Student: The target is a DUF5329 domain-containing protein from Pseudomonas: MRMWMMATGICLVAIVSNAQAQTPPQATQEIKGLLDFVEHSECRFVRNGGEFPGPQARAHLEKKLNYLEDKNKVNSAEDFIDLAATQSSMSGRDYEVRCPEGAQPAGAWLKRELQRQRQLH

The starting nanobody, numbered sequentially, is: DVQLVESGGGLVQPGGSLRLSCAASGFTFDDYEMGWFRQAPGKEREFIGAIDWDGTPTFYAVSEWGRFTISRDNSKNTLYLQMNSLRPEDTAVYYCAAVGLGYSSPRPENAYWGQGTLVTVSS

Here is the predicted structure of the unmutated complex.
Amino acid sequence: MRMWMMATGICLVAIVSNAQAQTPPQATQEIKGLLDFVEHSECRFVRNGGEFPGPQARAHLEKKLNYLEDKNKVNSAEDFIDLAATQSSMSGRDYEVRCPEGAQPAGAWLKRELQRQRQLH
Amino acid sequence: DVQLVESGGGLVQPGGSLRLSCAASGFTFDDYEMGWFRQAPGKEREFIGAIDWDGTPTFYAVSEWGRFTISRDNSKNTLYLQMNSLRPEDTAVYYCAAVGLGYSSPRPENAYWGQGTLVTVSS
């Protein structure tokens, strides 16, 4: 009886992971919560002298998110806010939202909402 | 080596149009916000407009609103400025600039600049 020729023990399939960094699941969930907030907000996203309501602002931010994720630039929800929604690096001007209570910087507005959403858990 | 090379400048009559190009090499073009600036004789360099890395325009100077259109083609590593309804006061050297992701403003140490292309608007 030679039962020790069970080959096997090392089906260590070396999983060659693609070395692509991906957006962490927590950041993906948090960014989705921010995009939902933008879509349903009464604030308007301001750019180039125009104002856009929530659904259009969400669509714009989703375009930027997809582009940043394709470049592996998003490791947190803060990265998304900083890179996509806070400031033009070329002009040095902050992006703005106009809310019923007044205009405010879009980056700060989203960071406050991120903290609010985190505290609901 | 990083290079930004502007072209398309020249002499044009008032009311005319020009399209400027900025060819980029030596860096990952689509990681950079791009912008156009100009400098008229005896004046400070003036911001014209910026375009984000995904091809979305971000800001225009108020005085240029409606006359100038910024665009980019990331597959050709090229930035464009379409200028319409040109006026004598648009006479300047036009510069393109690039700032990488994550920087808060253009500075000499974190921005690349072209050499400029001259636009002259005169009768």
């Amino acid at each position: 009886m030679r039962m020790w020729m069970m080959a096997t023990g090392i089906c260590l399939v070396a999983i060659v992971s693609n070395a692509q960094a991906q957006t962490p699941p927590q950041a993906t969930q948090e960014i989705k919560g921010l995009l939902d907030f933008v879509e349903h907000s009464e604030c308007r996203f301001v750019r180039n002298g125009g104002e856009f309501p929530g659904p259009q602002a969400r669509a714009h931010l989703e375009k930027k998110l997809n582009y940043l994720e394709d470049k592996n630039k998003v490791n947190s929800a803060e990265d998304f806010i900083d890179l996509a929604a806070t400031q033009s690096s070329m002009s040095g001007r902050d992006y703005e939202v106009r809310c019923p209570e007044g205009a405010q910087p879009a980056g700060a507005w989203l960071k406050r909402e991120l903290q609010r959403q985190r505290q609901l858990h | 080596d990083v290079q930004l090379v502007e072209s398309g400048g020249g002499l044009v009559q008032p009311g005319g149009s020009l399209r400027l190009s900025c060819a980029a090499s030596g860096f990952t073009f689509d990681d950079y916000e791009m912008g156009w600036f100009r400098q008229a004789p005896g004046k400070e360099r003036e911001f014209i407009g910026a375009i984000d890395w995904d091809g979305t325009p971000t800001f225009y100077a108020v005085s240029e609103w409606g006359r100038f259109t910024i665009s980019r083609d990331n597959s050709k590593n090229t930035l464009y400025l379409q200028m319409n309804s040109l006026r004598p006061e648009d006479t300047a050297v036009y510069y393109c600039a690039a700032v990488g992701l994550g920087y808060s403003s253009p500075r000499p140490e974190n921005a690349y600049w072209g050499q400029g292309t001259l636009v002259t608007v005169s009768s």

Tutor: Every structure and binding outcome here is computed, not measured.

Student: Is the A97F variant predicted to bind more strongly than the starting design, or more weakly?

Tutor: More weakly. Ala97 in CDR3 rests against target Met90. With phenylalanine, no reliable binding pose emerges, suggesting that the ring is too large for this spot.

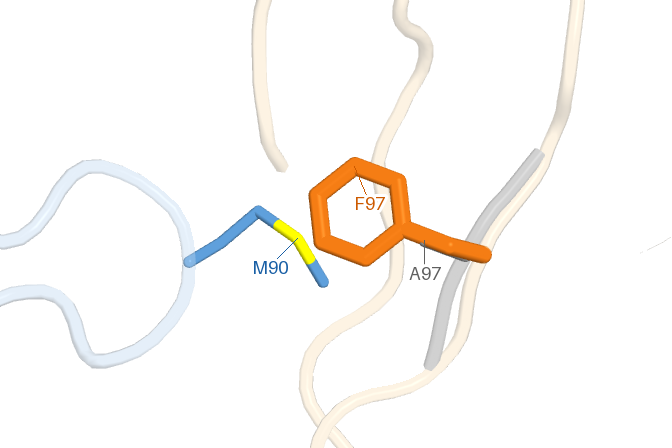
A97F beside target Met90, overlaid on the earlier pose, with the old side chain gray, the new orange and target residues blue. Here and below, any dashes link polar atoms that lie close in one sampled model; the text counts only contacts that most of the models share.

Student: Is P57S a gain-of-affinity substitution?

Tutor: Yes, predicted affinity improves. Pro57 in CDR2 only grazes target Arg47 and Asn48, whereas serine hydrogen-bonds to the Arg47 backbone and lies against target Phe52. Binder Asp52 and Thr56 gain hydrogen bonds nearby, and binder Asp30 gains a salt bridge to target Lys63. Serine can donate hydrogen bonds and may let the loop settle. P57S is carried forward.

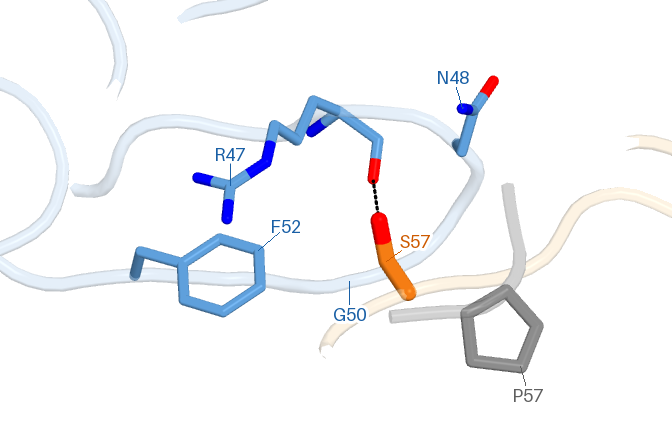
P57S in the new pose, with target Arg47, Asn48 and Phe52.

Student: Should I expect Y32F/S105A to leave binding intact, or change it?

Tutor: Expect a change for the worse relative to the best design so far. Either ring at CDR1 position 32 just brushes target Tyr67. In CDR3, alanine turns Ser105's marginal contact with target Ser89 into a backbone hydrogen bond. These contacts don't explain the loss.

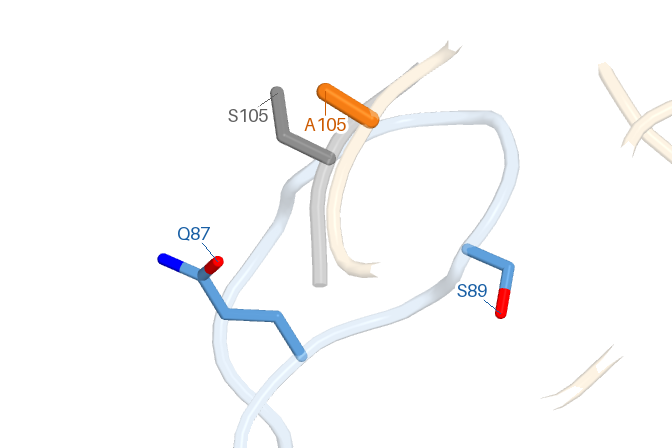
S105A with target Gln87 and Ser89.

Student: Which better describes D30G/F59N, a stronger binder or a weaker one?

Tutor: A weaker one, as modelled. Glycine in CDR1 keeps Asp30's backbone hydrogen bond to target Lys63 but forfeits the salt bridge. In CDR2, Phe59 lies against target Asn48, Ser91 and Arg93, and asparagine hydrogen-bonds to the last two. Those bonds may not repay the lost charge and aromatic surface.

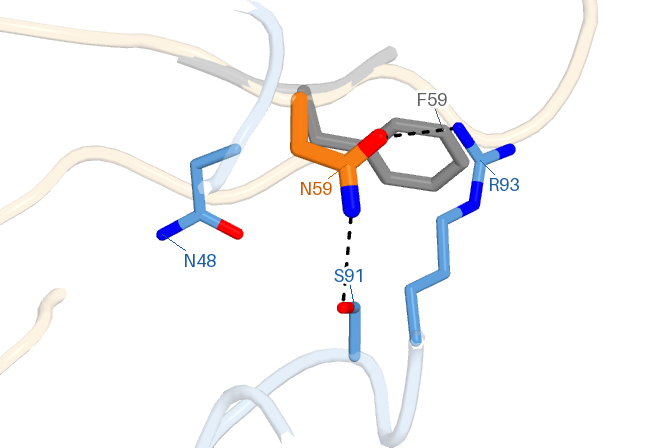
F59N with target Asn48, Ser91 and Arg93.

Student: Does S57P/S104K gain affinity?

Tutor: No, it reduces predicted affinity. Lys104 in CDR3 engages target Gln87 and the Gly92 backbone, which serine only skims. But restoring Pro57 removes the hydrogen bond to target Arg47, and binder Asp52 and Thr56 lose theirs too, probably outweighing that gain.

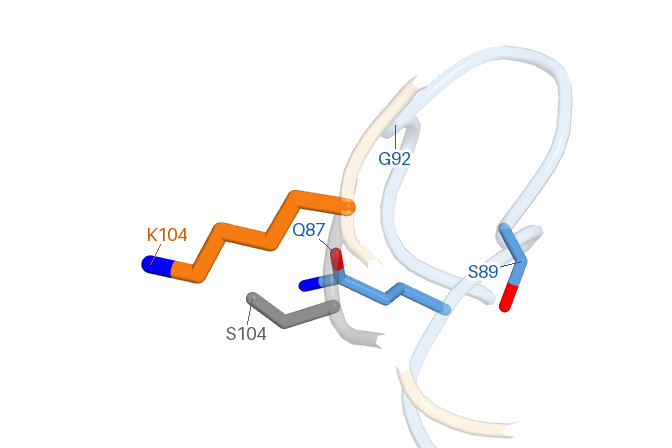
S104K in the new pose, with target Gln87, Ser89 and Gly92.

Student: Would Y32F alone preserve binding, or alter it?

Tutor: Predicted binding stays about the same. Both rings make little contact with target Tyr67, so the hydroxyl seems dispensable. The earlier Y32F/S105A loss therefore points to S105A or the pairing. The best design so far keeps Tyr32.

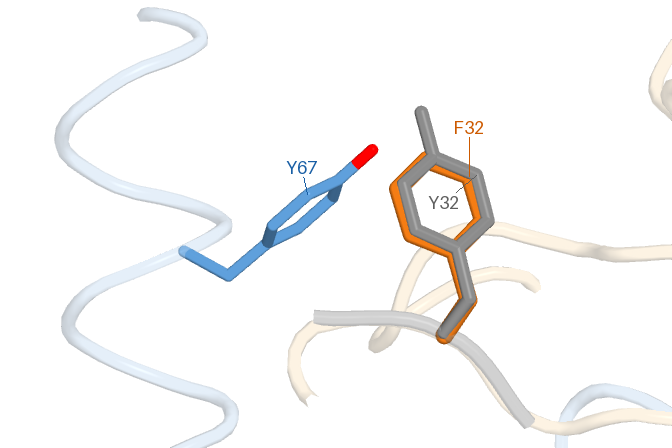
Y32F with target Tyr67.

Student: Is Y32T/A98V a stronger binder than the best design so far, or a weaker one?

Tutor: Far weaker, by prediction. Binder Tyr32 and CDR3's Ala98 only graze target Tyr67 and Met90, respectively, yet the variant has no dependable pose. Losing the ring or adding a branched side chain might distort the loops.

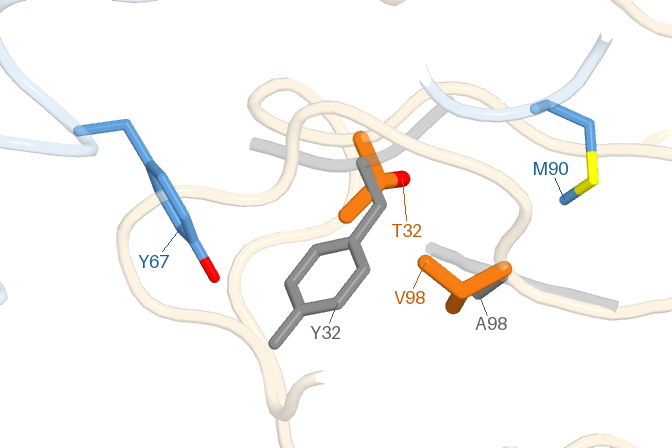
Y32T/A98V overlaid on the earlier pose, with target Tyr67 and Met90.

Student: Does D31S/G100D raise affinity?

Tutor: No, computed affinity falls sharply. Asp31 in CDR1 forms a salt bridge with target Lys63 and touches Tyr67, while Gly100 in CDR3 sits near target Tyr67 and Ser89. The variant cannot be placed confidently. Removing a useful charge or crowding the glycine's spot could be responsible.

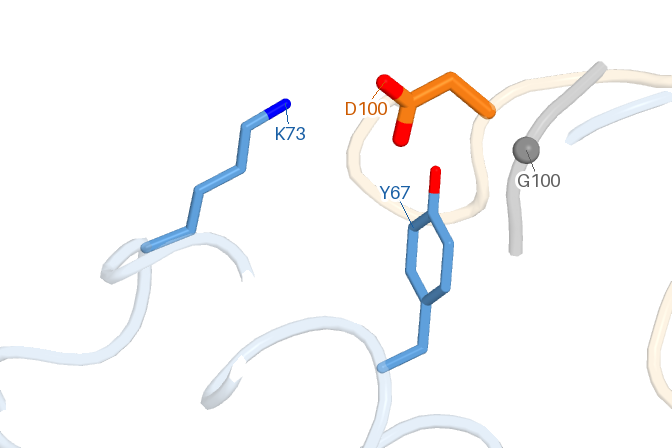
G100D with target Tyr67 and Lys73.

Student: Should I expect W53T/T56D to leave binding intact, or change it?

Tutor: Expect it to stay roughly intact. In CDR2, Thr53 keeps tryptophan's contact with target Lys63 but loses His60, while Asp56 replaces a hydrogen bond to target Arg47 with a salt bridge. Binder Glu33 and Asp54 gain salt bridges as Asp30 and Asp31 lose theirs. The trades seem to cancel, and neither substitution is kept.

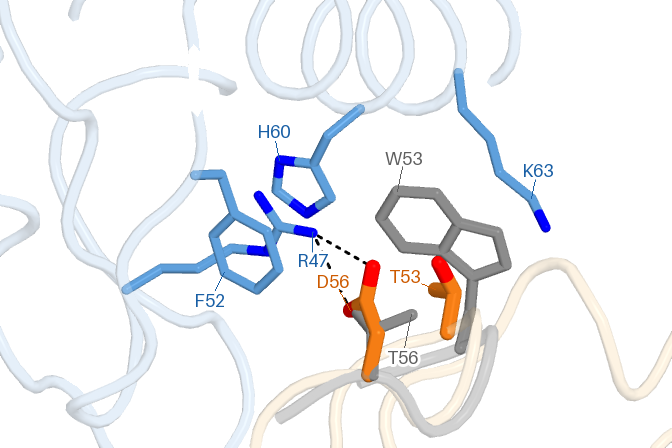
W53T/T56D with target Arg47, Phe52, His60 and Lys63.

Student: Does D54G/P106R make a stronger binder or a weaker one?

Tutor: A much weaker one in the predictions. Pro106 in CDR3 sits against target Met90, while arginine merely brushes Gln87. Glycine in CDR2 loses Asp54's faint contact with target Arg47. Binder Ser105 picks up target Met90, but binder Asp30, Asp52 and Thr56 lose polar contacts, suggesting a wider shift.

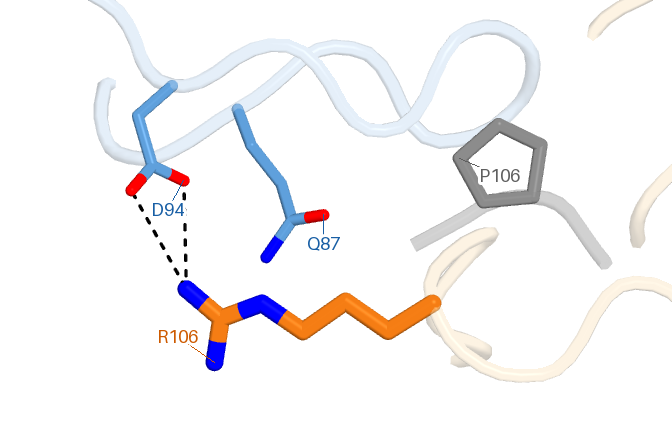
P106R in the new pose, with target Gln87 and Asp94.

Student: Is L101H/S104N a gain-of-affinity pair?

Tutor: No, predicted affinity drops steeply. In CDR3, Leu101 nestles against target Lys63, Lys64 and Tyr67, whereas Ser104 is peripheral. No convincing pose emerges. Polar histidine may suit the lysine stems and aromatic ring poorly, though its effect isn't isolated.

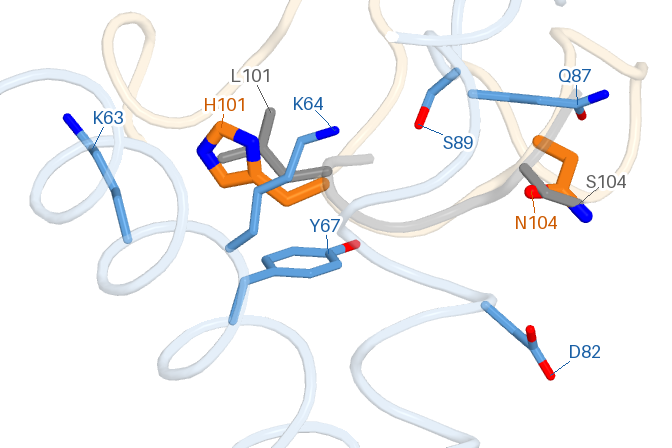
L101H/S104N with target Lys63, Lys64, Tyr67 and Gln87.

Student: Would S105A/P106R leave binding as it is, or change it?

Tutor: Change it for the better, the predictions say. Unlike serine, Ala105 forms a backbone hydrogen bond with target Ser89 and covers Met90. Arg106 gives up proline's Met90 contact and hydrogen-bonds to the target's Gly92 backbone. Binder Tyr32 also bonds to target Tyr67, and binder Tyr103 reaches target Lys73. Each substitution appears in an earlier losing variant, so they may cooperate, with alanine taking over proline's packing. Both are carried forward.

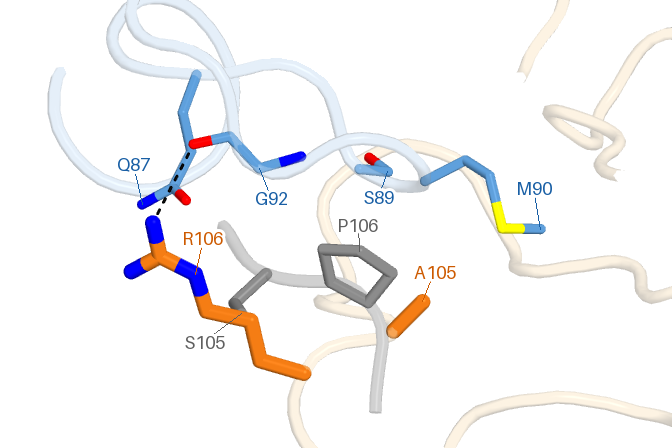
S105A/P106R in the new pose, with target Ser89, Met90 and Gly92.

Student: Is G35F/F59R stronger or weaker than the best design so far?

Tutor: It is predicted to be far weaker. Gly35 in CDR1 lies near target Met90, where a ring may not fit. Arginine replacing binder Phe59 could repel target Arg93. Without a trustworthy pose, both explanations remain tentative.

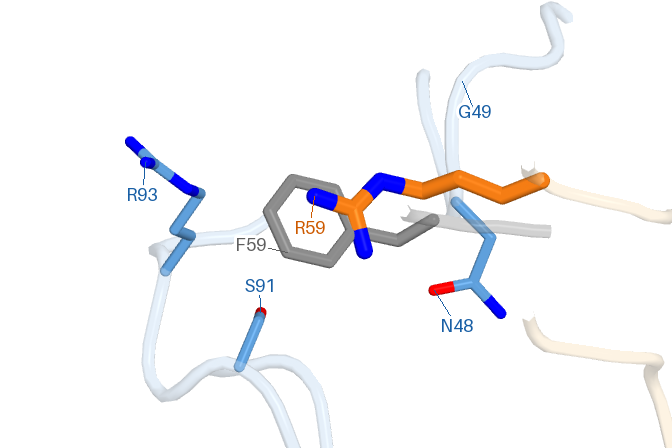
F59R with target Asn48, Ser91 and Arg93.

Student: Does T58N/G102Y improve affinity?

Tutor: No, modelled affinity is greatly reduced. CDR2 position 58 hardly meets target Asn48 either way. Tyr102 in CDR3 keeps glycine's backbone hydrogen bond to target Ser89 and adds packing against Tyr67, Leu68 and Leu83. However, binder Asp30 and Tyr32 lose their bonds to target Lys63 and Tyr67, so the added bulk may push CDR1 off that helix.

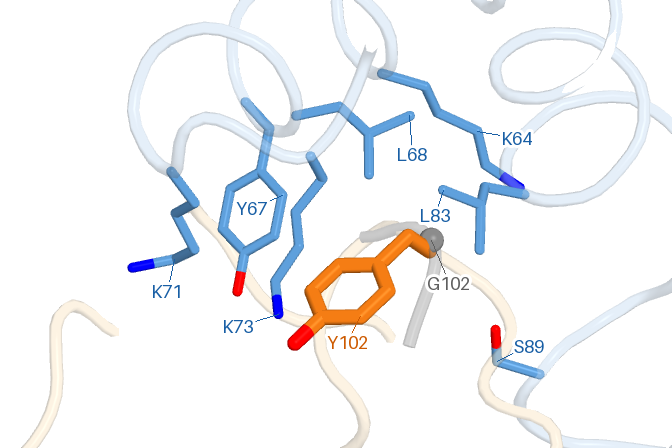
G102Y with target Tyr67, Leu68, Leu83 and Ser89.

Student: Should I expect Y32F/E33D to preserve binding, or change it?

Tutor: Expect a change for the better. In CDR1, Phe32 packs against target Tyr67 in place of tyrosine's hydrogen bond. The shorter Asp33 gives up glutamate's hydrogen bonds to target Ser88 and the Ser89 and Met90 backbone. The contacts don't explain the gain, although burying less charge might help. Both substitutions are kept.

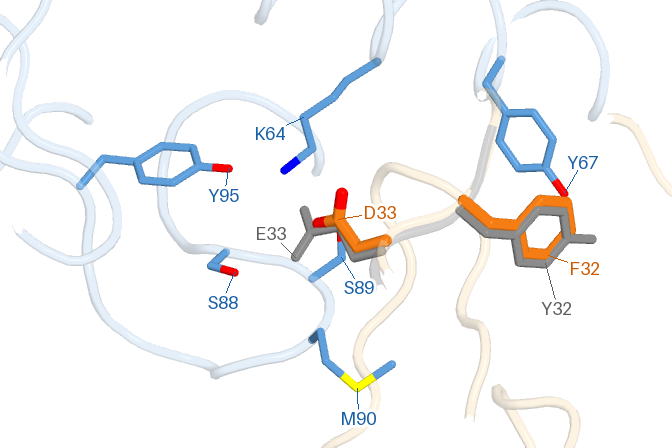
Y32F/E33D with target Tyr67, Ser88, Ser89 and Met90.

Student: Which describes S57W/A105Y, a stronger binder or a weaker one?

Tutor: A far weaker one, as computed. Trp57 lies across target Arg47, Gly49 and Gly50 without serine's hydrogen bond. Tyr105 still touches target Met90 but loses the backbone bond to Ser89. Binder Asp30 and Phe32 also lose their helix contacts, suggesting that one or both large rings prevent a close approach.

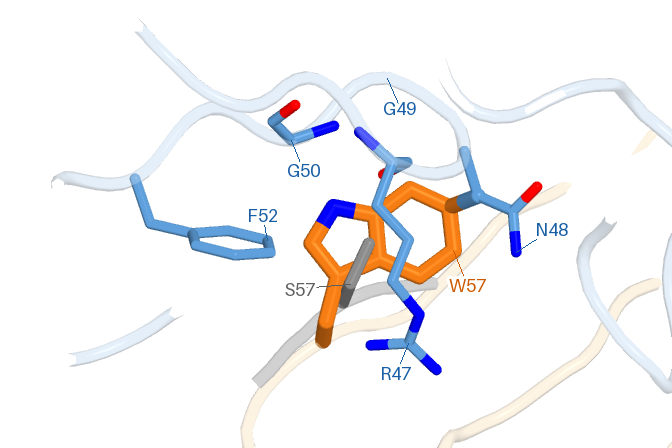
S57W with target Arg47, Gly49, Gly50 and Phe52.

Student: Does L101P/Y103F bring a gain in affinity?

Tutor: No, a large predicted loss. In CDR3, Pro101 exchanges leucine's contact with target Lys63 for Leu68. Phe103 retains the backbone bond to target Ser89 but loses tyrosine's packing against Tyr67, Leu68 and Lys73. Binder Asp31 also leaves target Tyr67. Proline's rigidity or the missing hydroxyl could be responsible.

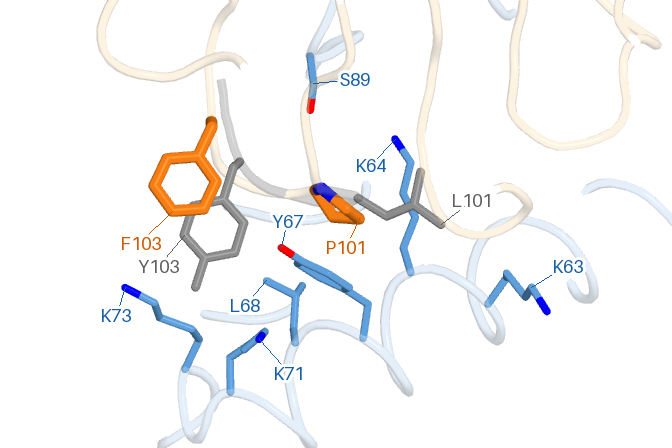
L101P/Y103F with target Lys63, Tyr67, Leu68 and Lys73.

Student: Which design is best overall?

Tutor: The one carrying Y32F/E33D/P57S/S105A/P106R, which has a confident pose and is predicted to bind far better than the start: DVQLVESGGGLVQPGGSLRLSCAASGFTFDDFDMGWFRQAPGKEREFIGAIDWDGTSTFYAVSEWGRFTISRDNSKNTLYLQMNSLRPEDTAVYYCAAVGLGYSARRPENAYWGQGTLVTVSS

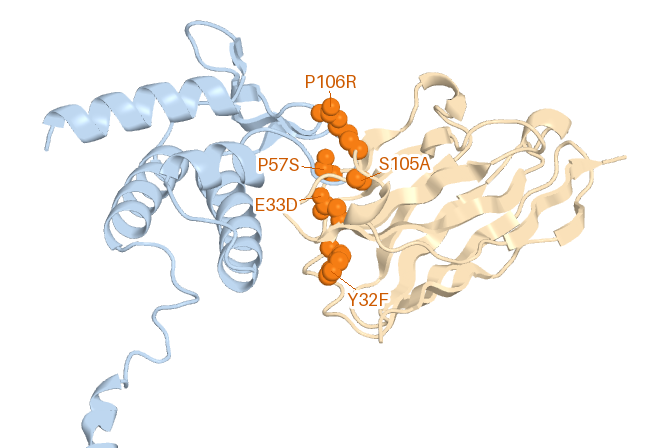
The whole final complex, with the target pale blue, the binder pale orange and side chains that differ from the start as orange spheres.

Student: What does this target want from a binder?

Tutor: The predictions favor contact with three patches. At the target's Lys63 to Tyr67 helix, they favor acidic binder residues at 30 and 31, an aromatic ring at 32, and packing from Leu101 and Tyr103. Around target Arg47 and Asn48, they favor small polar binder residues: Asp52, Thr56 and especially Ser57.

At the target's Ser89 to Arg93 loop, they favor backbone hydrogen bonds from binder Gly102, Tyr103 and Ala105, the last paired with Arg106. Nonpolar binder Phe37, Ala50, Val99 and Ala105 surround target Met90, while binder Phe47 and Phe59 cover target Ser91.

They disfavor phenylalanine at binder position 97 and proline at 57. Less certainly, because those substitutions come in pairs, they argue against removing the acids at 30 and 31, replacing Phe59 or Leu101, and adding bulk at 35, 57, 98, 100, 102 or 105.